# A minibinder against Arabidopsis ABCG3

The target was ABC transporter G family member 3 (ABCG3) from Arabidopsis thaliana.

Target sequence: IAWKDLTVTMKGKRKYSDKVVKSSNGYAFPGTMTVIMGPAKSGKSTLLRALAGRLPPSAKMYGEVFVNGSKSHMPYGSYGFVERETQLIGSLTVREFLYYSALLQLPGFLFQKRSVVEDAIQAMSLSDYANKLIGGHCYMKGLRSGERRRVSIARELVMRPHILFIDEPLYHLDSVSALLMMVTLKKLASMGCTLVFTIYQSSTEVFGLFDRICLLSNGNTLFFGETLACLQHFSNAGFPCPI

Starting binder sequence: SPEDLQRLAEKIIELTREVFRALLLAKQGDPETALRKIEDLERKLQELEDEIGKYSPEEAKRLQDEVELLREWLEYIRKLIEFLLRE

Folding the sequences together gives this model.
């Protein structure tokens, strides 16, 4: 996926020209992790949604998004999008939740989603939790935040997406859980899934796992390139990366 | 009582699983039976919500939230089953 001169304006009832993303350029190669980094209100979630074709009706996109060299928008079912917060069903086991999610996402009469569900369980390192209730409701102790976040991503994997967009995969995770998440995502990318996700900030260990970085501030792309080039760019300017 | 709230929670869990079993039944080719099951589950949910309503909102807040979530799933799944019946 690639984007050129991508600008997103957000209109309220009183404004029509507020640019949230300003002339951004970038790309994500197949099977890699491309990270959009920036502080709150930098435009990272808006850029992510623009690339995924998930902008709200109040937003307008200018510029071009290319998928495999074509200007077409992504077909439904070819990509996954993981929201920052995902509602899980605590009354179901992990396996049940993924199975019923697969049944709901496909139109028609598909009953055989077992292999896709098992693949998603394996890909997100959930084998030890597959028969456990998700929980966290009705006075029941449930999965911890890292496991719950991996379940939310696994739900999107049941569609076997070629590109997976994730809004803040490390949201509310401790440092150990965050590292496990990134190692898991790196392995998922190496198996052929293209990952594009947003991160508010990262540790040095997590930062080293990214293939490419799109650094945003106030809608402006401050840097786009490989991780090592990012470090050199800001070191040469006398500023540490990341923000 | 804590024991009464736990019993109500267990009922919510079982009802939730029955709703998704009805979805499975419809997808397996029997949406007519699935719809009748959903109608029975809607009645059971209303009875459960009435029972939960006998407690103060502070005591039963989490149960009330879960009942509302389950009601949303019931409405969605009913519509899906009704769509399947038209085919």

Nothing was measured in a laboratory: every structure and outcome here was a computed prediction.

## Helix 3 and the rim near target Gln87

In the first trial, the binder bearing L69K+L80F was predicted to engage the target less tightly than its parent, the starting design. Both positions lay in the binder's helix 3. Leu69 had made no stable target contact, and its lysine replacement only grazed target Gln87. Binder Leu80 had brushed target Leu104, a contact the larger phenylalanine did not keep. These marginal changes did not single out either substitution, and the pair was dropped.

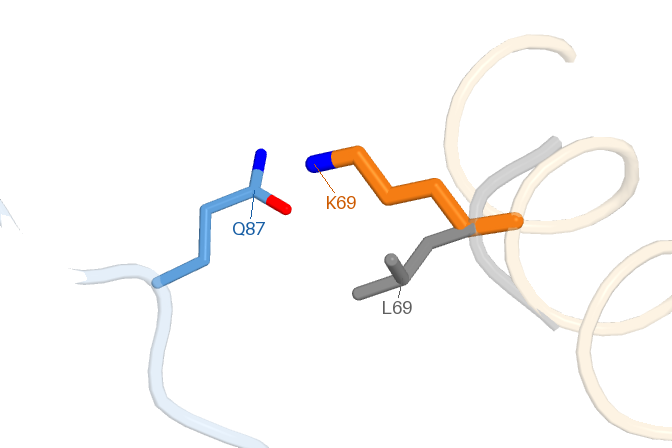
L69K beside target Gln87, with the old side chain in gray, the new one in orange and the target in blue. Throughout, dashed lines are the polar contacts of just the one model drawn; a bond that most other predictions lack is treated as absent in the text.

In trial 2, the R21L+L69K variant performed on par with the parent in the prediction. Binder position 21, in helix 1, skimmed target Tyr100 as either arginine or leucine, so the more hydrophobic side chain found no extra packing. Binder Lys69 again just reached target Gln87. Elsewhere, binder Gln6 gained a hydrogen bond to the backbone of target Tyr139, with no net benefit. The parent was retained.

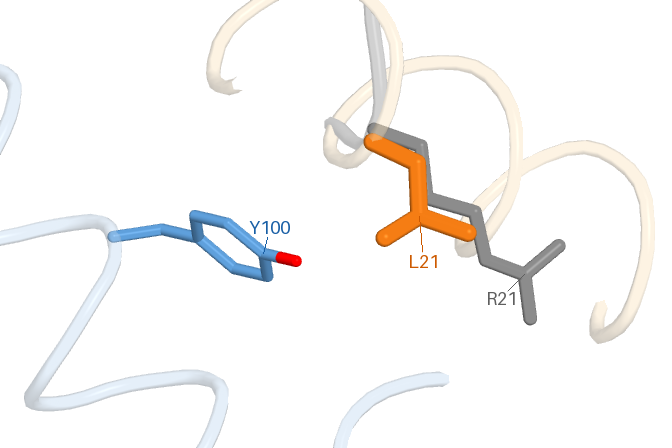
R21L beside target Tyr100.

Carrying L69E alone, the binder of trial 3 was slightly improved in predicted binding. Unlike the leucine, the glutamate lightly touched target Gln87 and Leu88. Nearby, binder Glu66 gained a hydrogen bond to target His137, and binder Arg62 took over from Ala9 against target Cys138. A polar side chain may have suited this edge of the interface better than a leucine with no target surface to cover. The variant became the parent.

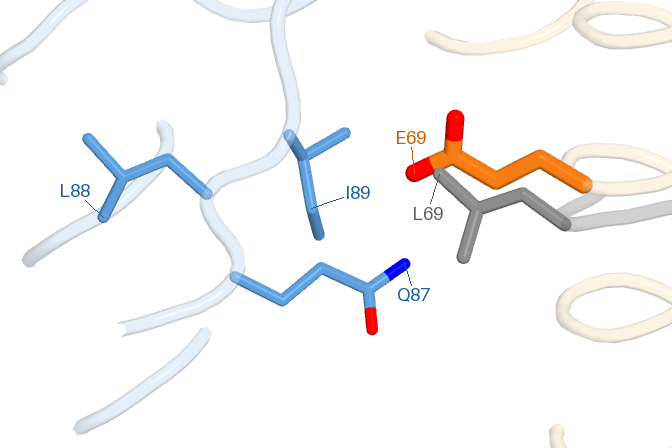
L69E with target Gln87, Leu88 and Ile89.

In trial 4, the binder bearing E59R+E69K was predicted to engage the target about as tightly as the parent. Both substitutions reversed a charge on helix 3. Binder Glu59 had only grazed target Tyr139, whereas Arg59 formed a backbone hydrogen bond with it. The lysine gave up the light contacts with target Gln87 and Leu88. Hydrogen bonds also disappeared from binder Lys27 to the backbone of target Leu103 and from binder Glu66 to target His137. Gains and losses may have cancelled, and neither substitution was kept.

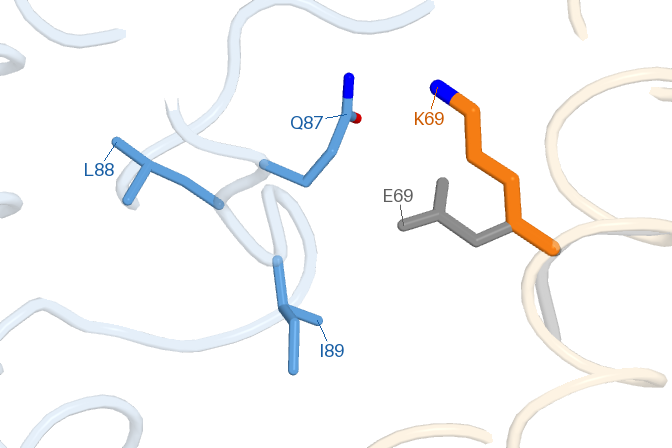
E69K with target Gln87, Leu88 and Ile89.

The Q28M+E69K variant of trial 5 was computed to perform on par with the parent. Binder Gln28, in helix 1, had rested against target Leu110. Methionine, although a plausible partner for leucine, made no lasting target contact, and neither did binder Lys69. Binder Leu24 also lost its packing against target Tyr99. The contacts did not explain why these losses were tolerated, and the parent stood.

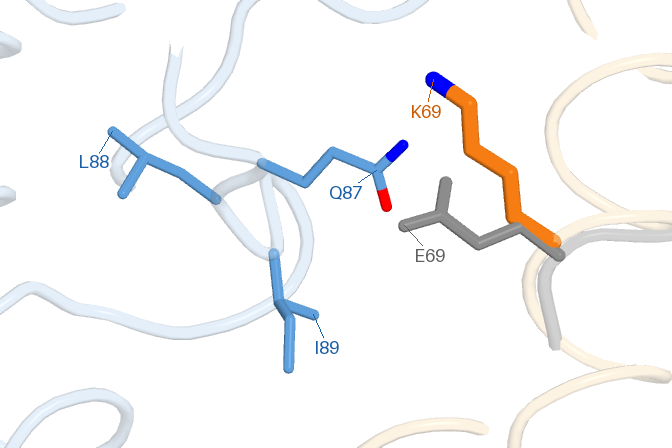
E69K near target Gln87, Leu88 and Ile89.

With E69R, the binder of trial 6 was slightly improved in modelled binding. The arginine had no stable target contact, and the hydrogen bond from binder Glu66 to target His137 was lost. Binder Ala9 and Ile12 now lay against target Cys138 in place of Arg62, while binder Glu59 regained a backbone hydrogen bond to target Tyr139. Since both an acidic and a basic residue had brought small gains at position 69, an indirect effect seemed likelier than a specific charge pairing. Arg69 was carried forward.

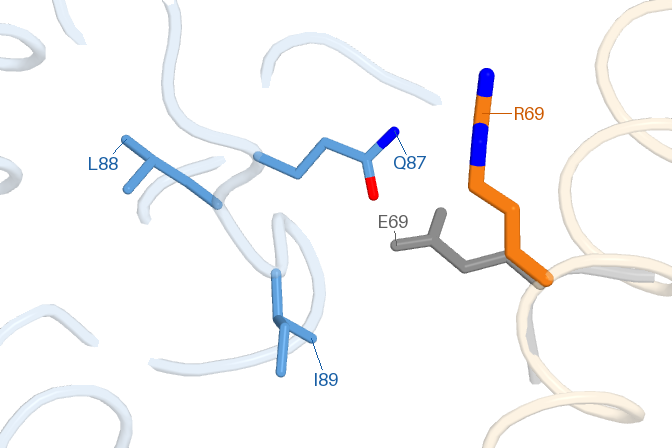
E69R with target Gln87, Leu88 and Ile89.

In trial 7, the binder bearing R69K+E72D was predicted to engage the target slightly less tightly than the parent. Both substitutions conserved charge, and neither helix 3 position held a target contact before or after. Packing nevertheless loosened between binder Ile12, Ile13 and Arg62 and target Cys138, His137 and Tyr139, respectively. Aspartate favors helices less than glutamate does and might have unsettled the binder, but its effect could not be separated from the lysine's. Both were discarded.

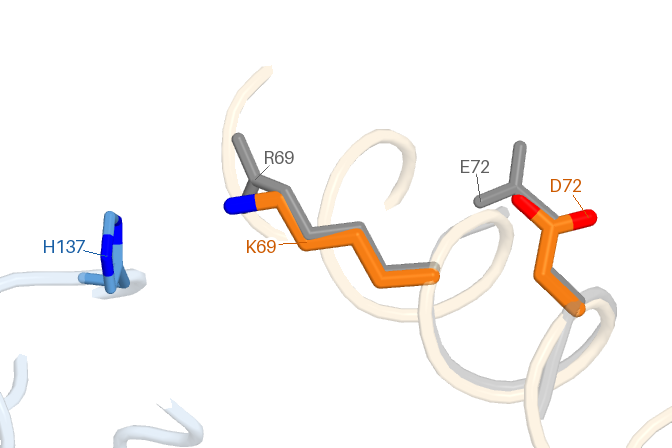
R69K+E72D with target His137.

## The flanks of helix 1

In trial 8, the R21E+R69K variant performed worse than the parent in the prediction. Binder Glu21 skimmed target Tyr100 much as the arginine had, and position 69 stayed out of contact. Binder Ala9 and Ile12 left target Cys138, although binder Thr16 gained packing against target Leu92. The new negative charge may have been unwelcome near target Glu96, a helical turn from Tyr100, but no contact demonstrated this and R21E was not tested alone. The parent was kept.

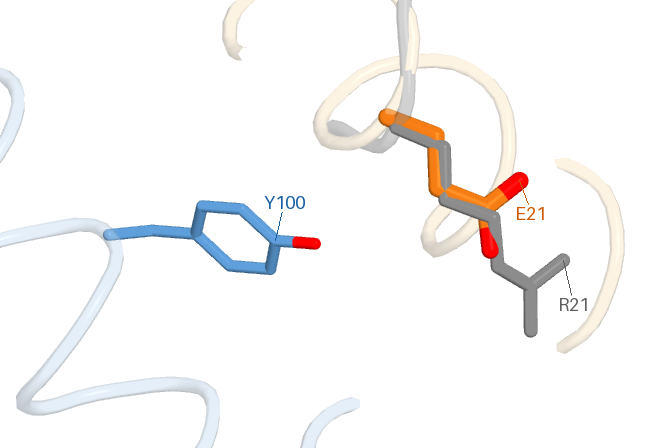
R21E beside target Tyr100.

Carrying E10L, the binder of trial 9 was essentially unchanged in predicted binding. Neither side chain at this helix 1 position engaged the target, and binder Leu24 merely traded target Tyr99 for Leu103. Added hydrophobic surface presumably offered little where the target did not bury it. The substitution was not adopted.

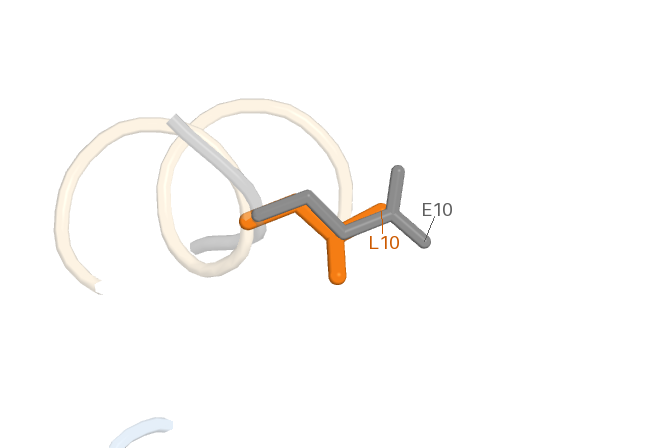
E10L, with no target residue near enough to be drawn.

## The target's His137 to Met140 loop

In trial 10, the binder bearing R62L was predicted to engage the target more tightly than the parent. Binder Arg62, in helix 3, had donated a hydrogen bond to the backbone of target Gly136 and leaned against Tyr139. Leucine surrendered that bond but packed against both His137 and Tyr139 of the target.

Contacts from helix 1 shifted too. Binder Gln6 and Ala9 closed on target Tyr139, with Gln6 bonding to its backbone, while the helix lost contacts with target Cys138 and His137. A compact nonpolar side chain probably fitted the two rings better than a flexible, charged one that is costly to remove from water. Leu62 joined Arg69 in the new parent.

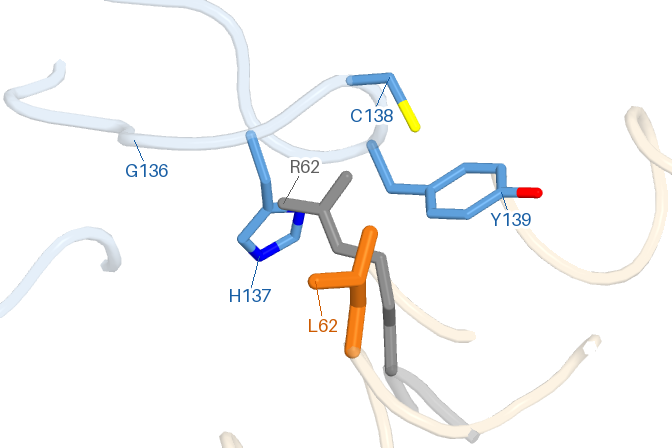
R62L with target Gly136, His137, Cys138 and Tyr139.

The L62R+R69K+Y76W variant of trial 11 was computed to perform far worse than the parent. The restored binder Arg62 lay against target Cys138 instead of His137 and Tyr139, and binder Ala9 and Ile12 lost hold of target Met140. Further along helix 3, binder Lys69 made no stable contact, while Trp76 packed against target Leu104, which Tyr76 had only brushed. Undoing R62L probably contributed to the decline, but the tryptophan's share was unresolved, and its added packing did not rescue the variant. The parent remained.

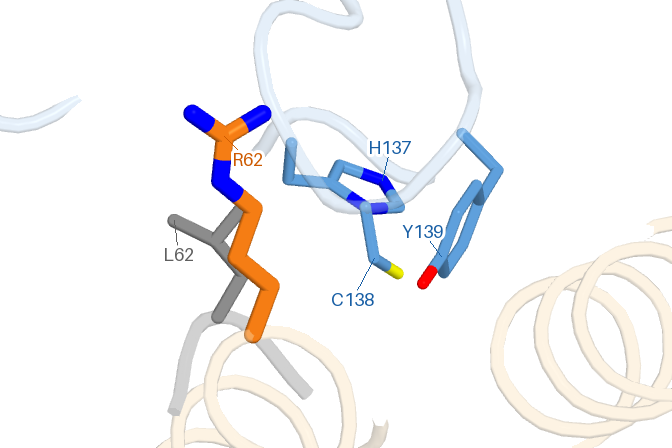
L62R with target His137, Cys138 and Tyr139.

## The surface around target Ile89 and Ser91

With P2A+W73I, the binder of trial 12 was impaired in predicted binding. Position 2, at the start of the binder's helix 1, grazed target Tyr139 with either side chain. In helix 3, binder Trp73 had spanned target Ile89 and Leu104, whereas isoleucine reached only Ile89. Binder Ala9 also parted from target Met140, although binder Thr16 gained a hydrogen bond to target Ser91. Losing the broad indole bridge between a target loop and helix was the likelier cause, but W73I was not isolated. Neither substitution was retained.

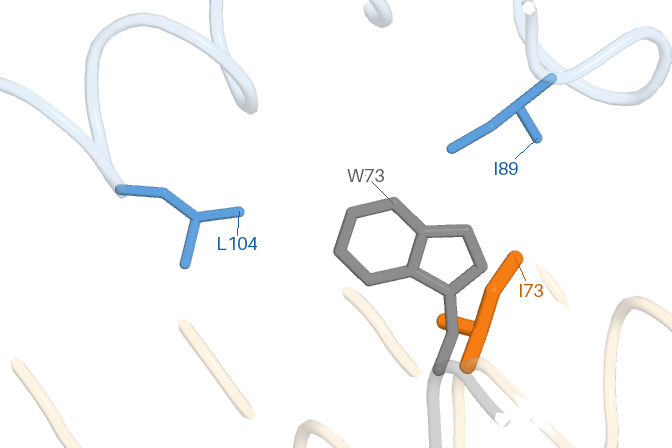
W73I with target Ile89 and Leu104.

In trial 13, the E10R+L62R+R69K variant performed worse than the parent in the prediction. Binder positions 10 and 69 remained clear of the target. As in trial 11, binder Arg62 met target Cys138 instead of the rings that leucine had covered, and binder Ala9 and Ile12 withdrew from target Met140. Binder Leu24 also lost target Leu110. The recurring pattern was consistent with a preference for leucine at position 62, though the other substitutions could have contributed. The variant was set aside.

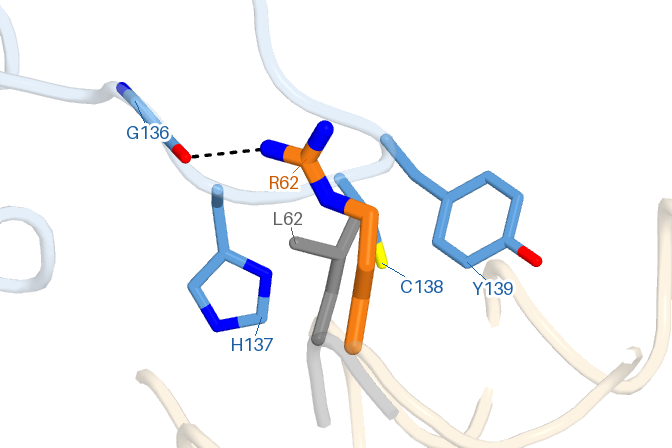
L62R with target Gly136, His137, Cys138 and Tyr139.

In trial 14, the binder bearing I13F+L62R+R69K was predicted to engage the target far less tightly than the parent. Binder Ile13, in helix 1, had nestled among target Ser91, Leu133 and Met140, and phenylalanine failed to keep the Leu133 contact. Binder Arg62 again shifted to target Cys138, binder Lys69 stayed out of contact, and binder Ala9 and Ile12 again left target Met140. Binder Gln6 lost its hydrogen bond to target Tyr139, while binder Arg17 gained one to the backbone of target Ser91.

The decline exceeded that of trial 13, which shared L62R+R69K, suggesting that a rigid ring fitted this niche less well than a branched aliphatic side chain. The parent was kept.

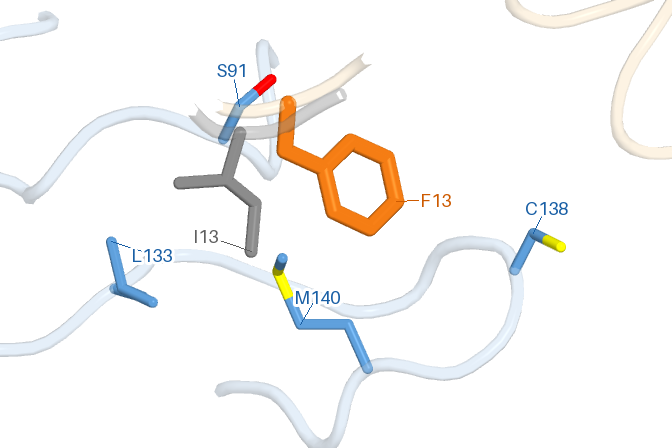
I13F with target Ser91, Leu133, Cys138 and Met140.

## The interface as a whole

The best design came from trial 10 and differed from the start by R62L+L69R. Its predicted binding was far better than that of the starting design, although the interface was modelled with only moderate confidence.

Final binder sequence: SPEDLQRLAEKIIELTREVFRALLLAKQGDPETALRKIEDLERKLQELEDEIGKYSPEEAKLLQDEVERLREWLEYIRKLIEFLLRE

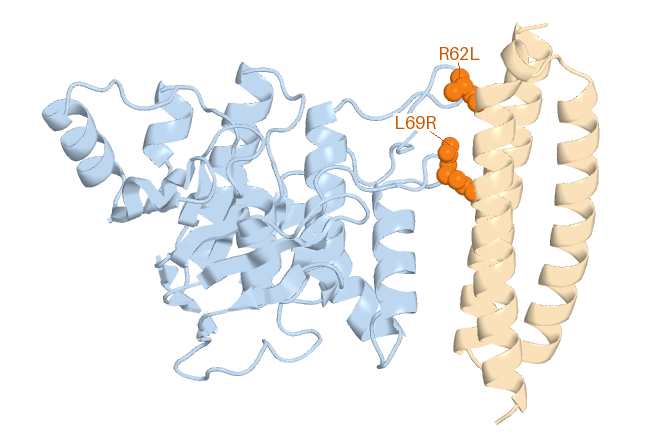
The final complex, with the target in pale blue, the binder in pale orange and the side chains changed by R62L+L69R as orange spheres.

The predictions favored a largely nonpolar face built from binder helices 1 and 3. The clearest preference was for leucine over arginine at binder position 62, against target His137 and Tyr139. Around it, the binder's aliphatic Leu5, Ala9, Ile12 and Leu63 covered target Tyr139 and Met140, while binder Gln6 and Glu66 supplied hydrogen bonds to the same loop. At binder position 69, arginine was slightly preferred to glutamate, and glutamate to leucine.

Combined substitutions pointed more tentatively to a branched aliphatic residue at binder position 13 and a broad aromatic one at 73. Binder Phe20, Leu23 and Leu24 covered the target's hydrophobic patch around Leu92, Tyr99, Tyr100 and Leu104, and binder Arg17 formed a salt bridge with target Glu96, though none of these was varied.

The predictions argued against restoring binder Arg62 and, less certainly, against enlarging Ile13, shrinking Trp73 or placing an acid at position 21. They gave no sign that hydrophobic substitutions at the binder's peripheral positions 10, 21 and 28 would help.